The binder covered a largely helical patch on a MerR-family DNA-binding transcriptional regulator from Actinomycetes. Aromatic and aliphatic side chains lay across this surface, with serines and charged residues around them.

Target sequence, possibly one domain of the full protein: MTGVNELYSIGNVARRTCLSVSAIRFYADEGVVTPTGLTDGGFRRYDVHAIARLELVRTLRDLGAGLDDIRRVLAAETTLHDLAVTHLRLVEDRLRQFRARRAALRTSTGPGAASSSSTRTAGRHSGLPRRPACSC

Starting minibinder, 92 residues: MNRYEMILRLARRIRRRARSLPSGDGVYVIEVTMFDASGRVRATRLLEASDLRDVGMYLAEALGDDDDDDDDEEYTFEFSIRFVPNAARAAQ

In silico complex, binder last:
Amino acid sequence: MTGVNELYSIGNVARRTCLSVSAIRFYADEGVVTPTGLTDGGFRRYDVHAIARLELVRTLRDLGAGLDDIRRVLAAETTLHDLAVTHLRLVEDRLRQFRARRAALRTSTGPGAASSSSTRTAGRHSGLPRRPACSC
Amino acid sequence: MNRYEMILRLARRIRRRARSLPSGDGVYVIEVTMFDASGRVRATRLLEASDLRDVGMYLAEALGDDDDDDDDEEYTFEFSIRFVPNAARAAQ
């Protein structure tokens, strides 16, 4: 049972990576993440290393990376360990982004922060005017 | 024809149409509408791409099959594409 349990179908990979089947096929056709092998019927199979690469692709796409940037990152990461280290760093960056978004939303929805005495005196923040309408 | 193959053909159609557009410092703005067999709109997507080699990736993400039991569905696509120079974008 050992070696067989290390190969996954494209459908299973899509569920694990949160990529559509079409996106995984696209990455295979473009040589970005090649399947580990094919069945006799030509169905794509992926091992744990290929899945880790696709998981990193998901994260890079969440950060807005284009195809050339994805290729560059994957070319630099040849071991499962290096993939994991790079992927963890990117996840931490994403978490920081969401924490900042949450803090901004809490300021917009809760007047309690202004009354908490942990005040920002006028001018402490360089006297920022009301921010213009930020896209995003 | 499955949805992935339709998406690849759409990407090729978009790149072909783009050859008649200006190029340079800017982005392509692409609007895609997907219709089901009854002609009803199933999806509309607005894409920006500075590199047309990324269009296939964007379409596979935005229009890819998340629904494996629809292999027999017929879809059609319409799209528009224009080039927006960065100078014009900065003025807006």
């Amino acid at each position: 049972m050992t070696g067989v349990n290390e190969l996954y179908s494209i459908g299973n990979v899509a569920r694990r990576t949160c990529l559509s089947v079409s996106a995984i096929r696209f990455y295979a056709d473009e040589g970005v993440v090649t399947p580990t092998g094919l069945t006799d019927g030509g169905f794509r199979r992926y091992d744990v290393h290929a899945i880790a690469r696709l998981e990193l692709v998901r994260t890079l796409r969440d950060l807005g990376a284009g195809l050339d940037d994805i290729r560059r990152v994957l070319a630099a990461e040849t071991t499962l360990h290096d993939l994991a280290v790079t992927h963890l760093r990117l996840v931490e960056d994403r978490l920081r982004q969401f924490r900042a978004r949450r803090a901004a939303l809490r300021t917009s929805t809760g007047p309690g922060a202004a009354s908490s005495s942990s005040t920002r005196t006028a001018g402490r923040h360089s006297g920022l005017p009301r921010r213009p309408a930020c896209s995003c | 024809m499955n949805r992935y193959e339709m998406i690849l053909r759409l990407a090729r159609r978009i790149r072909r149409r783009a050859r008649s557009l200006p190029s340079g410092d800017g982005v392509y703005v692409i609007e895609v509408t997907m219709f089901d067999a009854s002609g009803r709109v199933r999806a509309t997507r607005l894409l920006e791409a500075s590199d047309l080699r990324d269009v296939g990736m964007y379409l596979a993400e935005a229009l890819g099959d998340d629904d494996d039991d629809d292999d027999d569905e017929e879809y059609t696509f319409e799209f528009s594409i224009r080039f927006v120079p960065n100078a014009a974008r900065a003025a807006q």

Every structure here was predicted, and every binding outcome was computed from the modelled interface rather than measured.

At the start, the binder's second helix made most of the contacts. Its Met57 lay against the target's Phe26, Tyr27, Arg61, Gly66 and Leu67, and its Ala60 against Ser22 and Ala23. Binder Arg53 and Glu61 formed salt bridges with target Asp68 and Arg61, respectively, while Tyr4, from the first helix, reached target Ser22, Arg25, Phe26 and Asp29. Each round mutated the best design so far, the parent, and was judged against it.

In round 1, grafting D51P onto the starting design improved its predicted grip on the target. Asp51, in a binder loop just before the second helix, had sat close to target Asp68, putting two negative charges together. Proline made no lasting contact of its own, so the gain probably came from relieving that repulsion, perhaps helped by a stiffer loop. The mutation was carried forward.

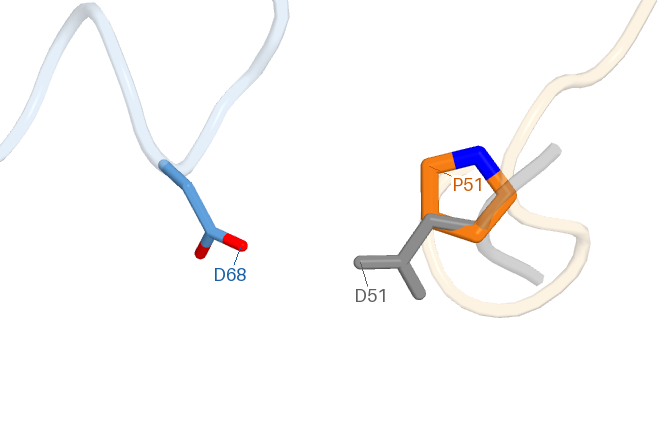
D51P beside target Asp68, with the old side chain in gray, the new one in orange and the target in blue. Only one of the repeated predictions is pictured each time, with dashes for its possible hydrogen bonds; the text follows the consensus of the predictions, so the two can differ.

In round 2, D66V rendered the binder far less potent in predicted binding. Asp66, in the acidic loop after the second helix, had only grazed target Ala14, Ser20 and Val21, and valine just brushed Val21. Such faint contacts did not explain the size of the loss, though the loop may have needed a charged or polar residue here. The parent was kept.

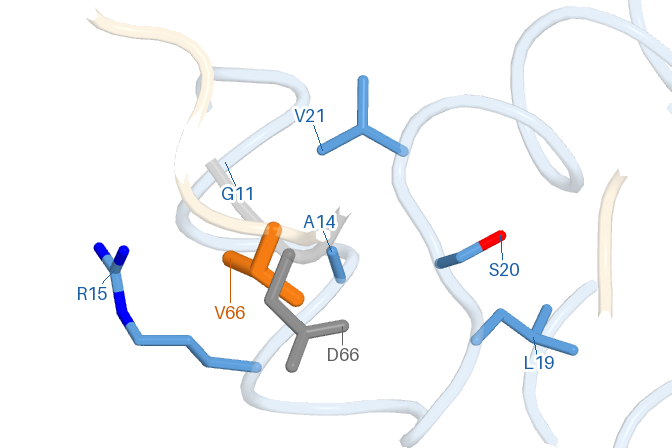
D66V with target Gly11, Ala14, Arg15, Leu19, Ser20 and Val21.

The computed verdict on round 3, D54L with E61D, was much weaker binding. In the parent's second helix, Asp54 had lightly touched target Gly66 and Leu67, and Glu61 had paired with target Arg61. The variant could not be placed reliably on the target, leaving no new contacts to read. Aspartate keeps the charge but is one methylene shorter, and leucine cannot hydrogen bond through its side chain. Either could have done the damage, and both were dropped.

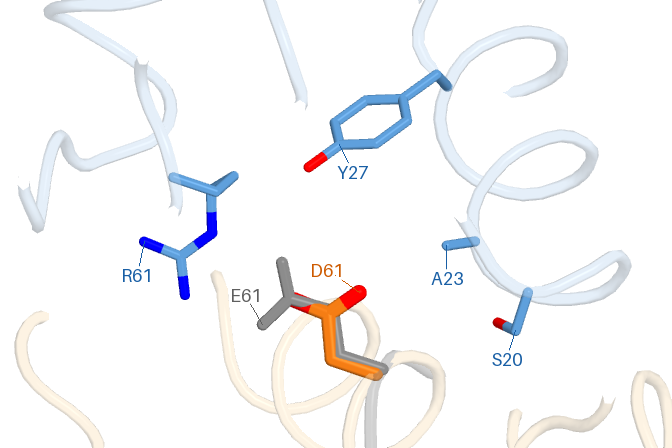
E61D laid onto the parent's pose, with target Ser20, Ala23, Tyr27 and Arg61.

Round 4 put M57I and Y58F into the second helix and greatly loosened the modelled grip. Met57 had spanned target Phe26, Tyr27, Arg61 and Leu67. Isoleucine kept the two aromatics and picked up Ala23, but lost Arg61 and Leu67 as the binder shifted. Binder Phe58 leaned on target Arg61 just as the tyrosine had. That made the shorter, branched isoleucine the likelier cause, although the pair did not separate the effects. Neither was retained.

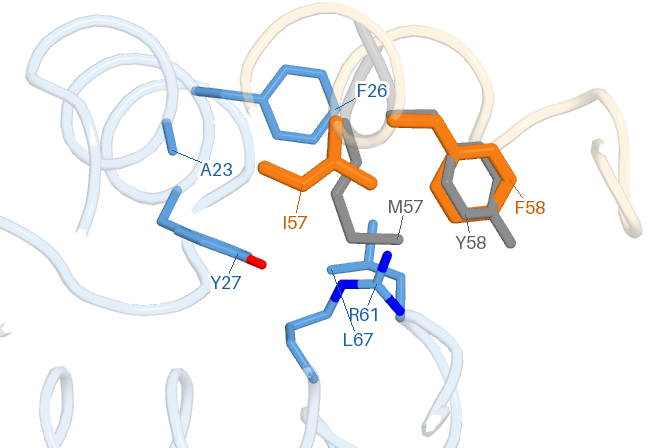
M57I and Y58F with target Ala23, Phe26, Tyr27, Arg61 and Leu67.

R53Y, in round 5, made the binder much less potent by prediction. Arg53, near the start of the second helix, gave up its salt bridge to target Asp68, and the tyrosine found no stable partner. This round alone could not distinguish the cost of losing the charge pair from that of accommodating a rigid aromatic ring. Arginine stayed.

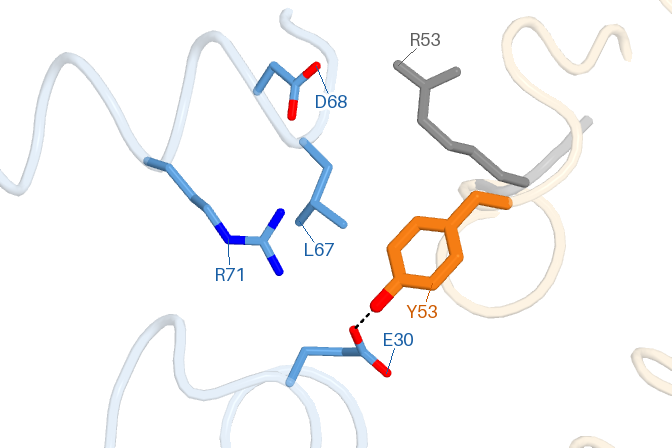
R53Y with target Glu30, Leu67, Asp68 and Arg71.

For G64Y in round 6, the verdict was sharply worse predicted binding. Gly64, in the loop leaving the second helix, had skimmed target Ser20 and Ser22. Tyrosine held no consistent contact, and the binder moved on the target. Glycine takes little room and allows backbone angles that other residues resist, and either property may have mattered so close to the target surface. The mutation was discarded.

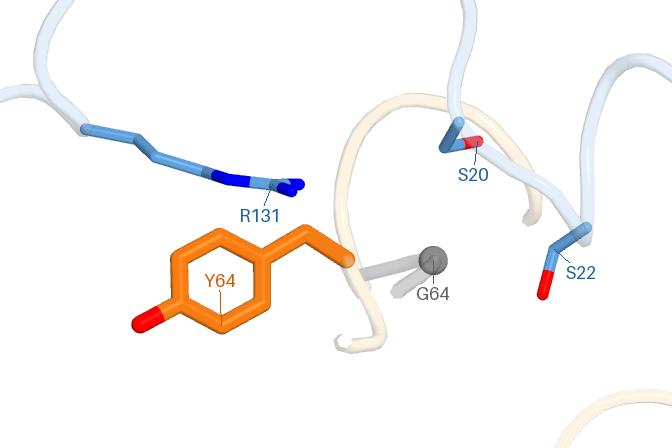
G64Y with target Ser20, Ser22 and Arg131.

Grafting D66E onto the parent in round 7 left its predicted grip about the same. The longer loop side chain traded glancing contacts with target Ala14, Ser20 and Val21 for packing against Cys136, at the end of the target chain. Set beside the valine result, this suggested that keeping an acidic or polar group mattered more than the particular contact. With no clear gain, Asp66 remained.

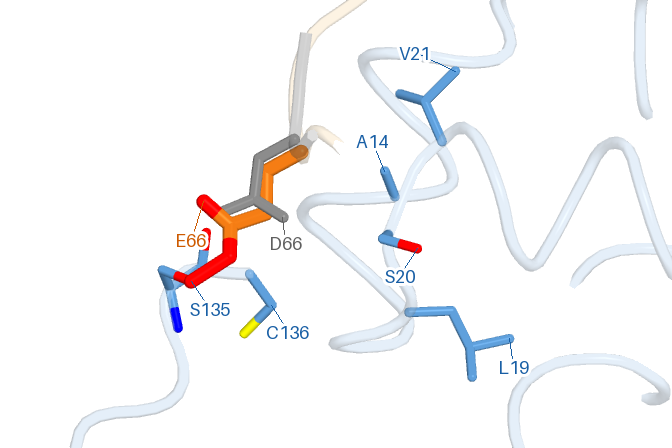
D66E with target Ala14, Leu19, Ser20, Val21, Ser135 and Cys136.

In round 8, L8M rendered the binder more potent in the model. Leu8, on the first helix, had made no persistent contact with the target, whereas methionine reached target Phe26. Its longer, unbranched chain presumably closed the gap, and its polarizable sulfur suits an aromatic ring. Met8 thus joined binder Tyr4 and Met57 around the same phenylalanine, and this design became the parent.

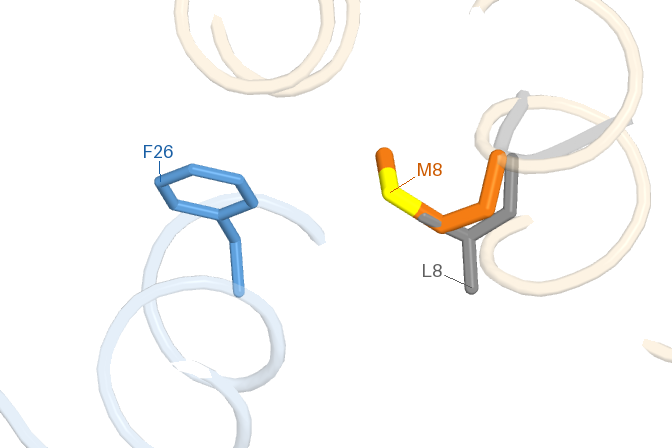
L8M beside target Phe26.

The verdict on round 9, G56P with Y58V, was improved predicted binding. In the second helix, Gly56 had scarcely reached target Phe26, and the proline ring now rested against it. Valine at binder position 58 kept only a trace of the tyrosine's contact with target Arg61. Elsewhere, binder Met57 gained contact with target Gly66, while binder Asp65 lost a backbone hydrogen bond to target Val21. Proline often disrupts a helix but is better tolerated near its beginning, and further burial of Phe26 was a plausible source of the gain. Neither mutation was tried alone, however, and they went forward together.

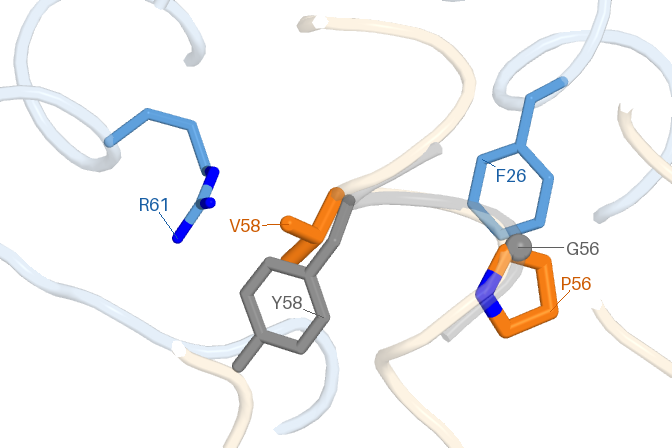
G56P and Y58V with target Phe26 and Arg61.

Adding M57W and A62Y in round 10 loosened the computed grip severely. Tryptophan kept all of the methionine's partners, added target Ile70 and hydrogen bonded to target Tyr27. Farther along the second helix, Ala62 had had no regular partner, while tyrosine lay against Pro129, Arg130 and Arg131 in the target's tail and bonded to the Pro129 backbone. The richer contacts did not account for the loss, though the added bulk may have strained the fit. The parent stood.

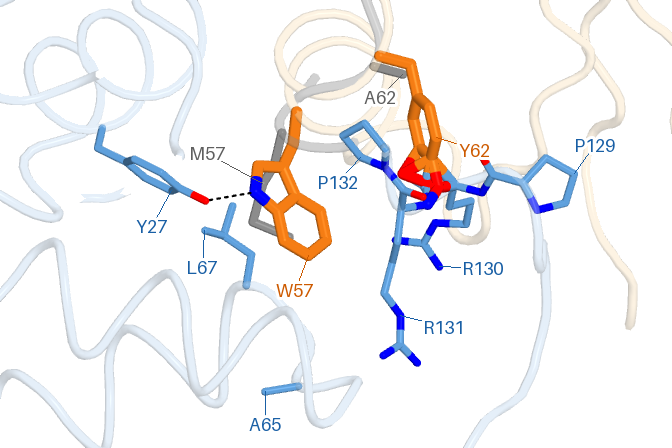
M57W and A62Y with target Tyr27, Ala65, Leu67 and Pro129 through Pro132.

In round 11, R45L with E61M lowered the binder's predicted potency. Position 45, on the binder's second strand, had no settled contact with the target before or after. Methionine at binder position 61 touched target Leu19, Ala23 and Arg61, but could not replace the glutamate's salt bridge to that arginine. The missing charge pair was the simplest explanation, although an effect of R45L on the binder's fold could not be excluded. Both were set aside.

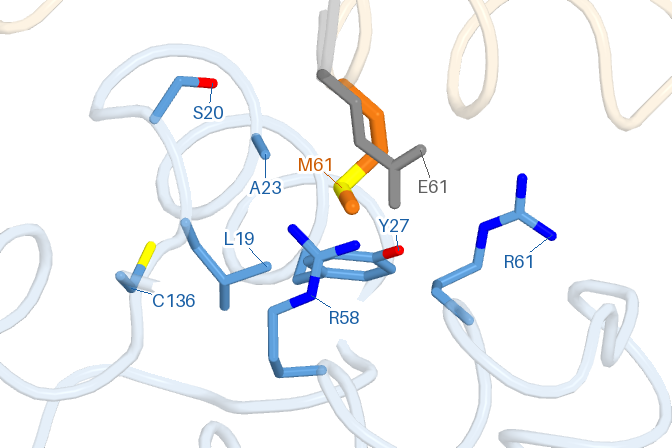
E61M with target Leu19, Ser20, Ala23, Tyr27, Arg58 and Arg61.

With Y4N and A60I in round 12, predicted binding held roughly steady. Binder Tyr4 had covered target Ser22, Arg25, Phe26 and Asp29 and hydrogen bonded to Asp29, whereas the smaller asparagine touched and bonded to Ser22 alone. Isoleucine at binder position 60 lost the alanine's backbone hydrogen bond to target Ser20, kept Ser22 and Ala23, and reached Phe26. The binder also resettled, with its Asp65 making backbone hydrogen bonds to target Val21 and Ser22 and its Asp66 meeting Ser20. Gains and losses may have cancelled, so this did not show that Tyr4 was dispensable. The parent was unchanged.

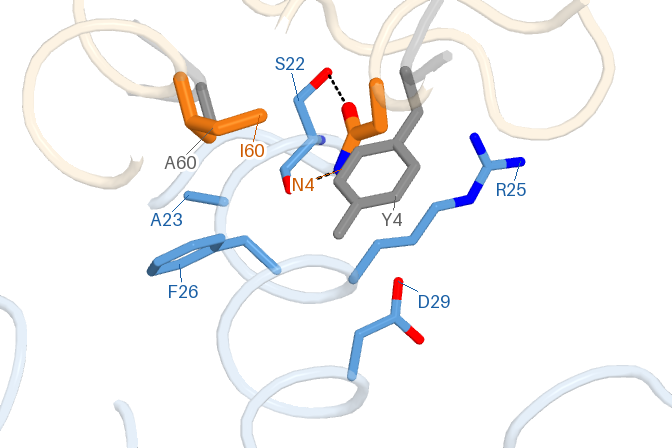
Y4N and A60I with target Ser22, Ala23, Arg25, Phe26 and Asp29.

Round 13 grafted M57W alone onto the parent and greatly weakened its predicted grip. The indole again kept the methionine's partners and hydrogen bonded to target Tyr27, but the binder was displaced. Its Asp54 lost a hydrogen bond to the backbone of target Leu67, its Ala60 came away from Ala23, and its Glu61 stopped packing against Arg61 while gaining a bond to Tyr27. Tryptophan was therefore harmful by itself, apparently because making room for it disturbed contacts along the helix. Met57 was retained.

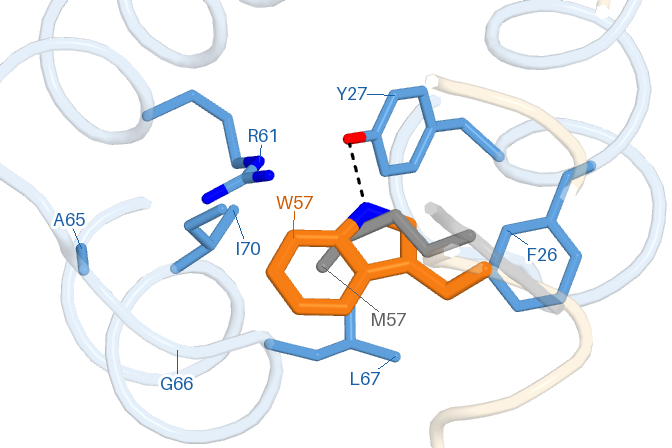
M57W with target Phe26, Tyr27, Arg61, Ala65, Gly66, Leu67 and Ile70.

In round 14, M57W with E61D left the binder far less potent by computation. No trustworthy placement emerged to compare with the parent's Met57 packing and its salt bridge from Glu61 to target Arg61. The tryptophan could have sufficed for the loss, and the shorter acid did not rescue it. Both variants carrying E61D had lacked a reliable pose, which hinted, without isolating the mutation, that the glutamate's reach mattered. The pair was rejected.

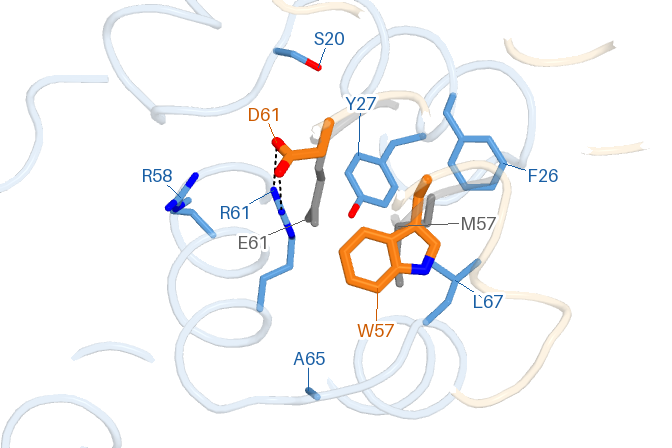
M57W and E61D with target Phe26, Tyr27, Arg58, Arg61 and Leu67.

The verdict on R53I in round 15 was essentially unchanged predicted binding. The salt bridge to target Asp68 disappeared, and isoleucine merely brushed target Leu67. Exposed salt bridges often contribute little because water competes for both charges. The large loss with tyrosine now looked more like a problem with that ring than with the missing arginine, though the contacts did not show why. The parent kept Arg53.

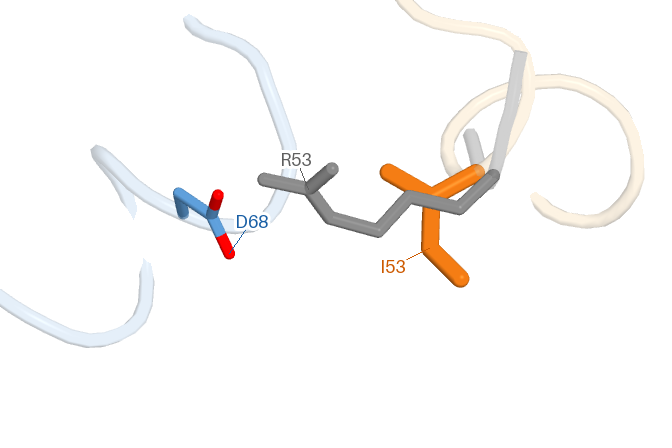
R53I beside target Asp68.

Introducing R53S and A60S in round 16 left the modelled grip much as it was. Binder Ser53 made no sustained contact, again suggesting that the bridge to target Asp68 was expendable. Binder Ser60 preserved the alanine's backbone hydrogen bond to target Ser20 and its packing against Ser22 and Ala23, as one might expect from a side chain only a hydroxyl larger. Neither mutation was taken up.

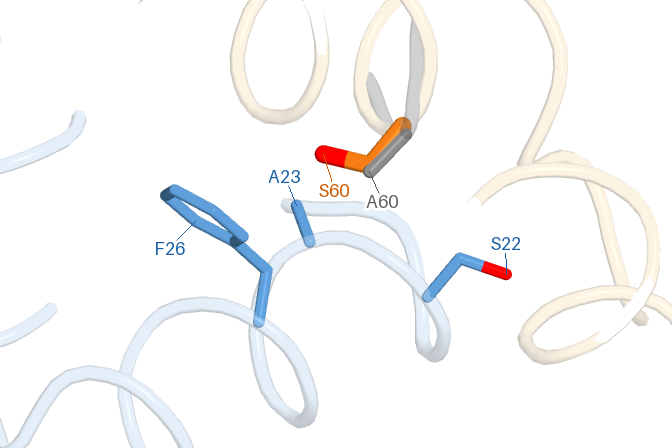
A60S with target Ser22, Ala23 and Phe26.

In round 17, E61A rendered the binder less potent in predicted binding. The glutamate had both lain along target Arg61 and paired with its charge, while alanine only grazed target Ser20 and Ala23. This single mutation showed that the side chain contributed in the model. Taken with the methionine variant, it suggested that nonpolar packing was a poor substitute for the carboxylate. Glu61 stayed.

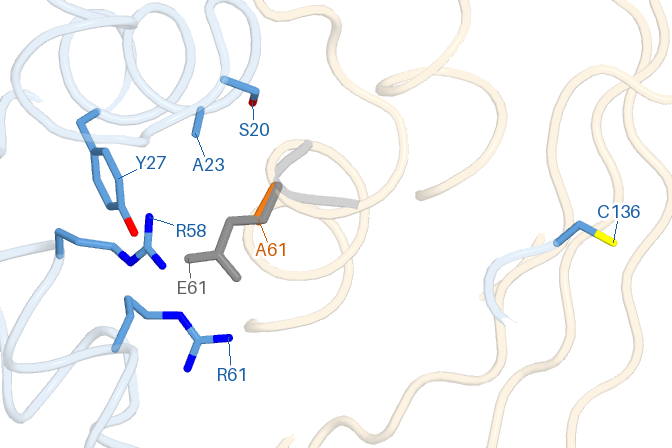
E61A with target Ser20, Ala23, Tyr27, Arg58 and Arg61.

The best design overall was the one from round 9, carrying L8M, D51P, G56P and Y58V. It was predicted to bind far better than the starting design, and its interface was modelled with confidence.

Final sequence: MNRYEMIMRLARRIRRRARSLPSGDGVYVIEVTMFDASGRVRATRLLEASPLRDVPMVLAEALGDDDDDDDDEEYTFEFSIRFVPNAARAAQ

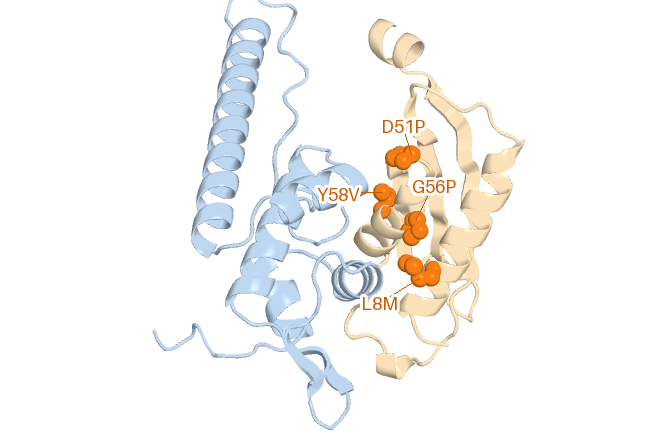
The whole final complex, with the target in pale blue, the binder in pale orange and the side chains that differ from the start as orange spheres.

The predictions favored a binder that surrounded target Phe26 with well-fitted nonpolar groups, supplied here by Tyr4, Met8, Pro56 and Met57, although Pro56 was only ever judged together with Val58. Binder position 57 did best with a long, flexible methionine stretching from target Phe26 and Tyr27 across to Leu67, and position 61 with a glutamate able to reach target Arg61. Binder Asp54 and Ala60 added hydrogen bonds to the target's Leu67 backbone and Ser20. There was some latitude at position 60, which accepted serine or isoleucine in paired mutations, and at position 53, which accepted isoleucine or serine in place of its salt-bridging arginine.

The predictions disfavored an acid at binder position 51 facing target Asp68, tryptophan at 57, and tyrosine at 53. In the loop after the second helix, they preferred glycine to tyrosine at 64 and either acid to valine at 66. On this surface, they rewarded removing a like-charge clash and adding modest packing around Phe26, and they penalized bulk in the middle of the contact helix even when it brought new hydrogen bonds.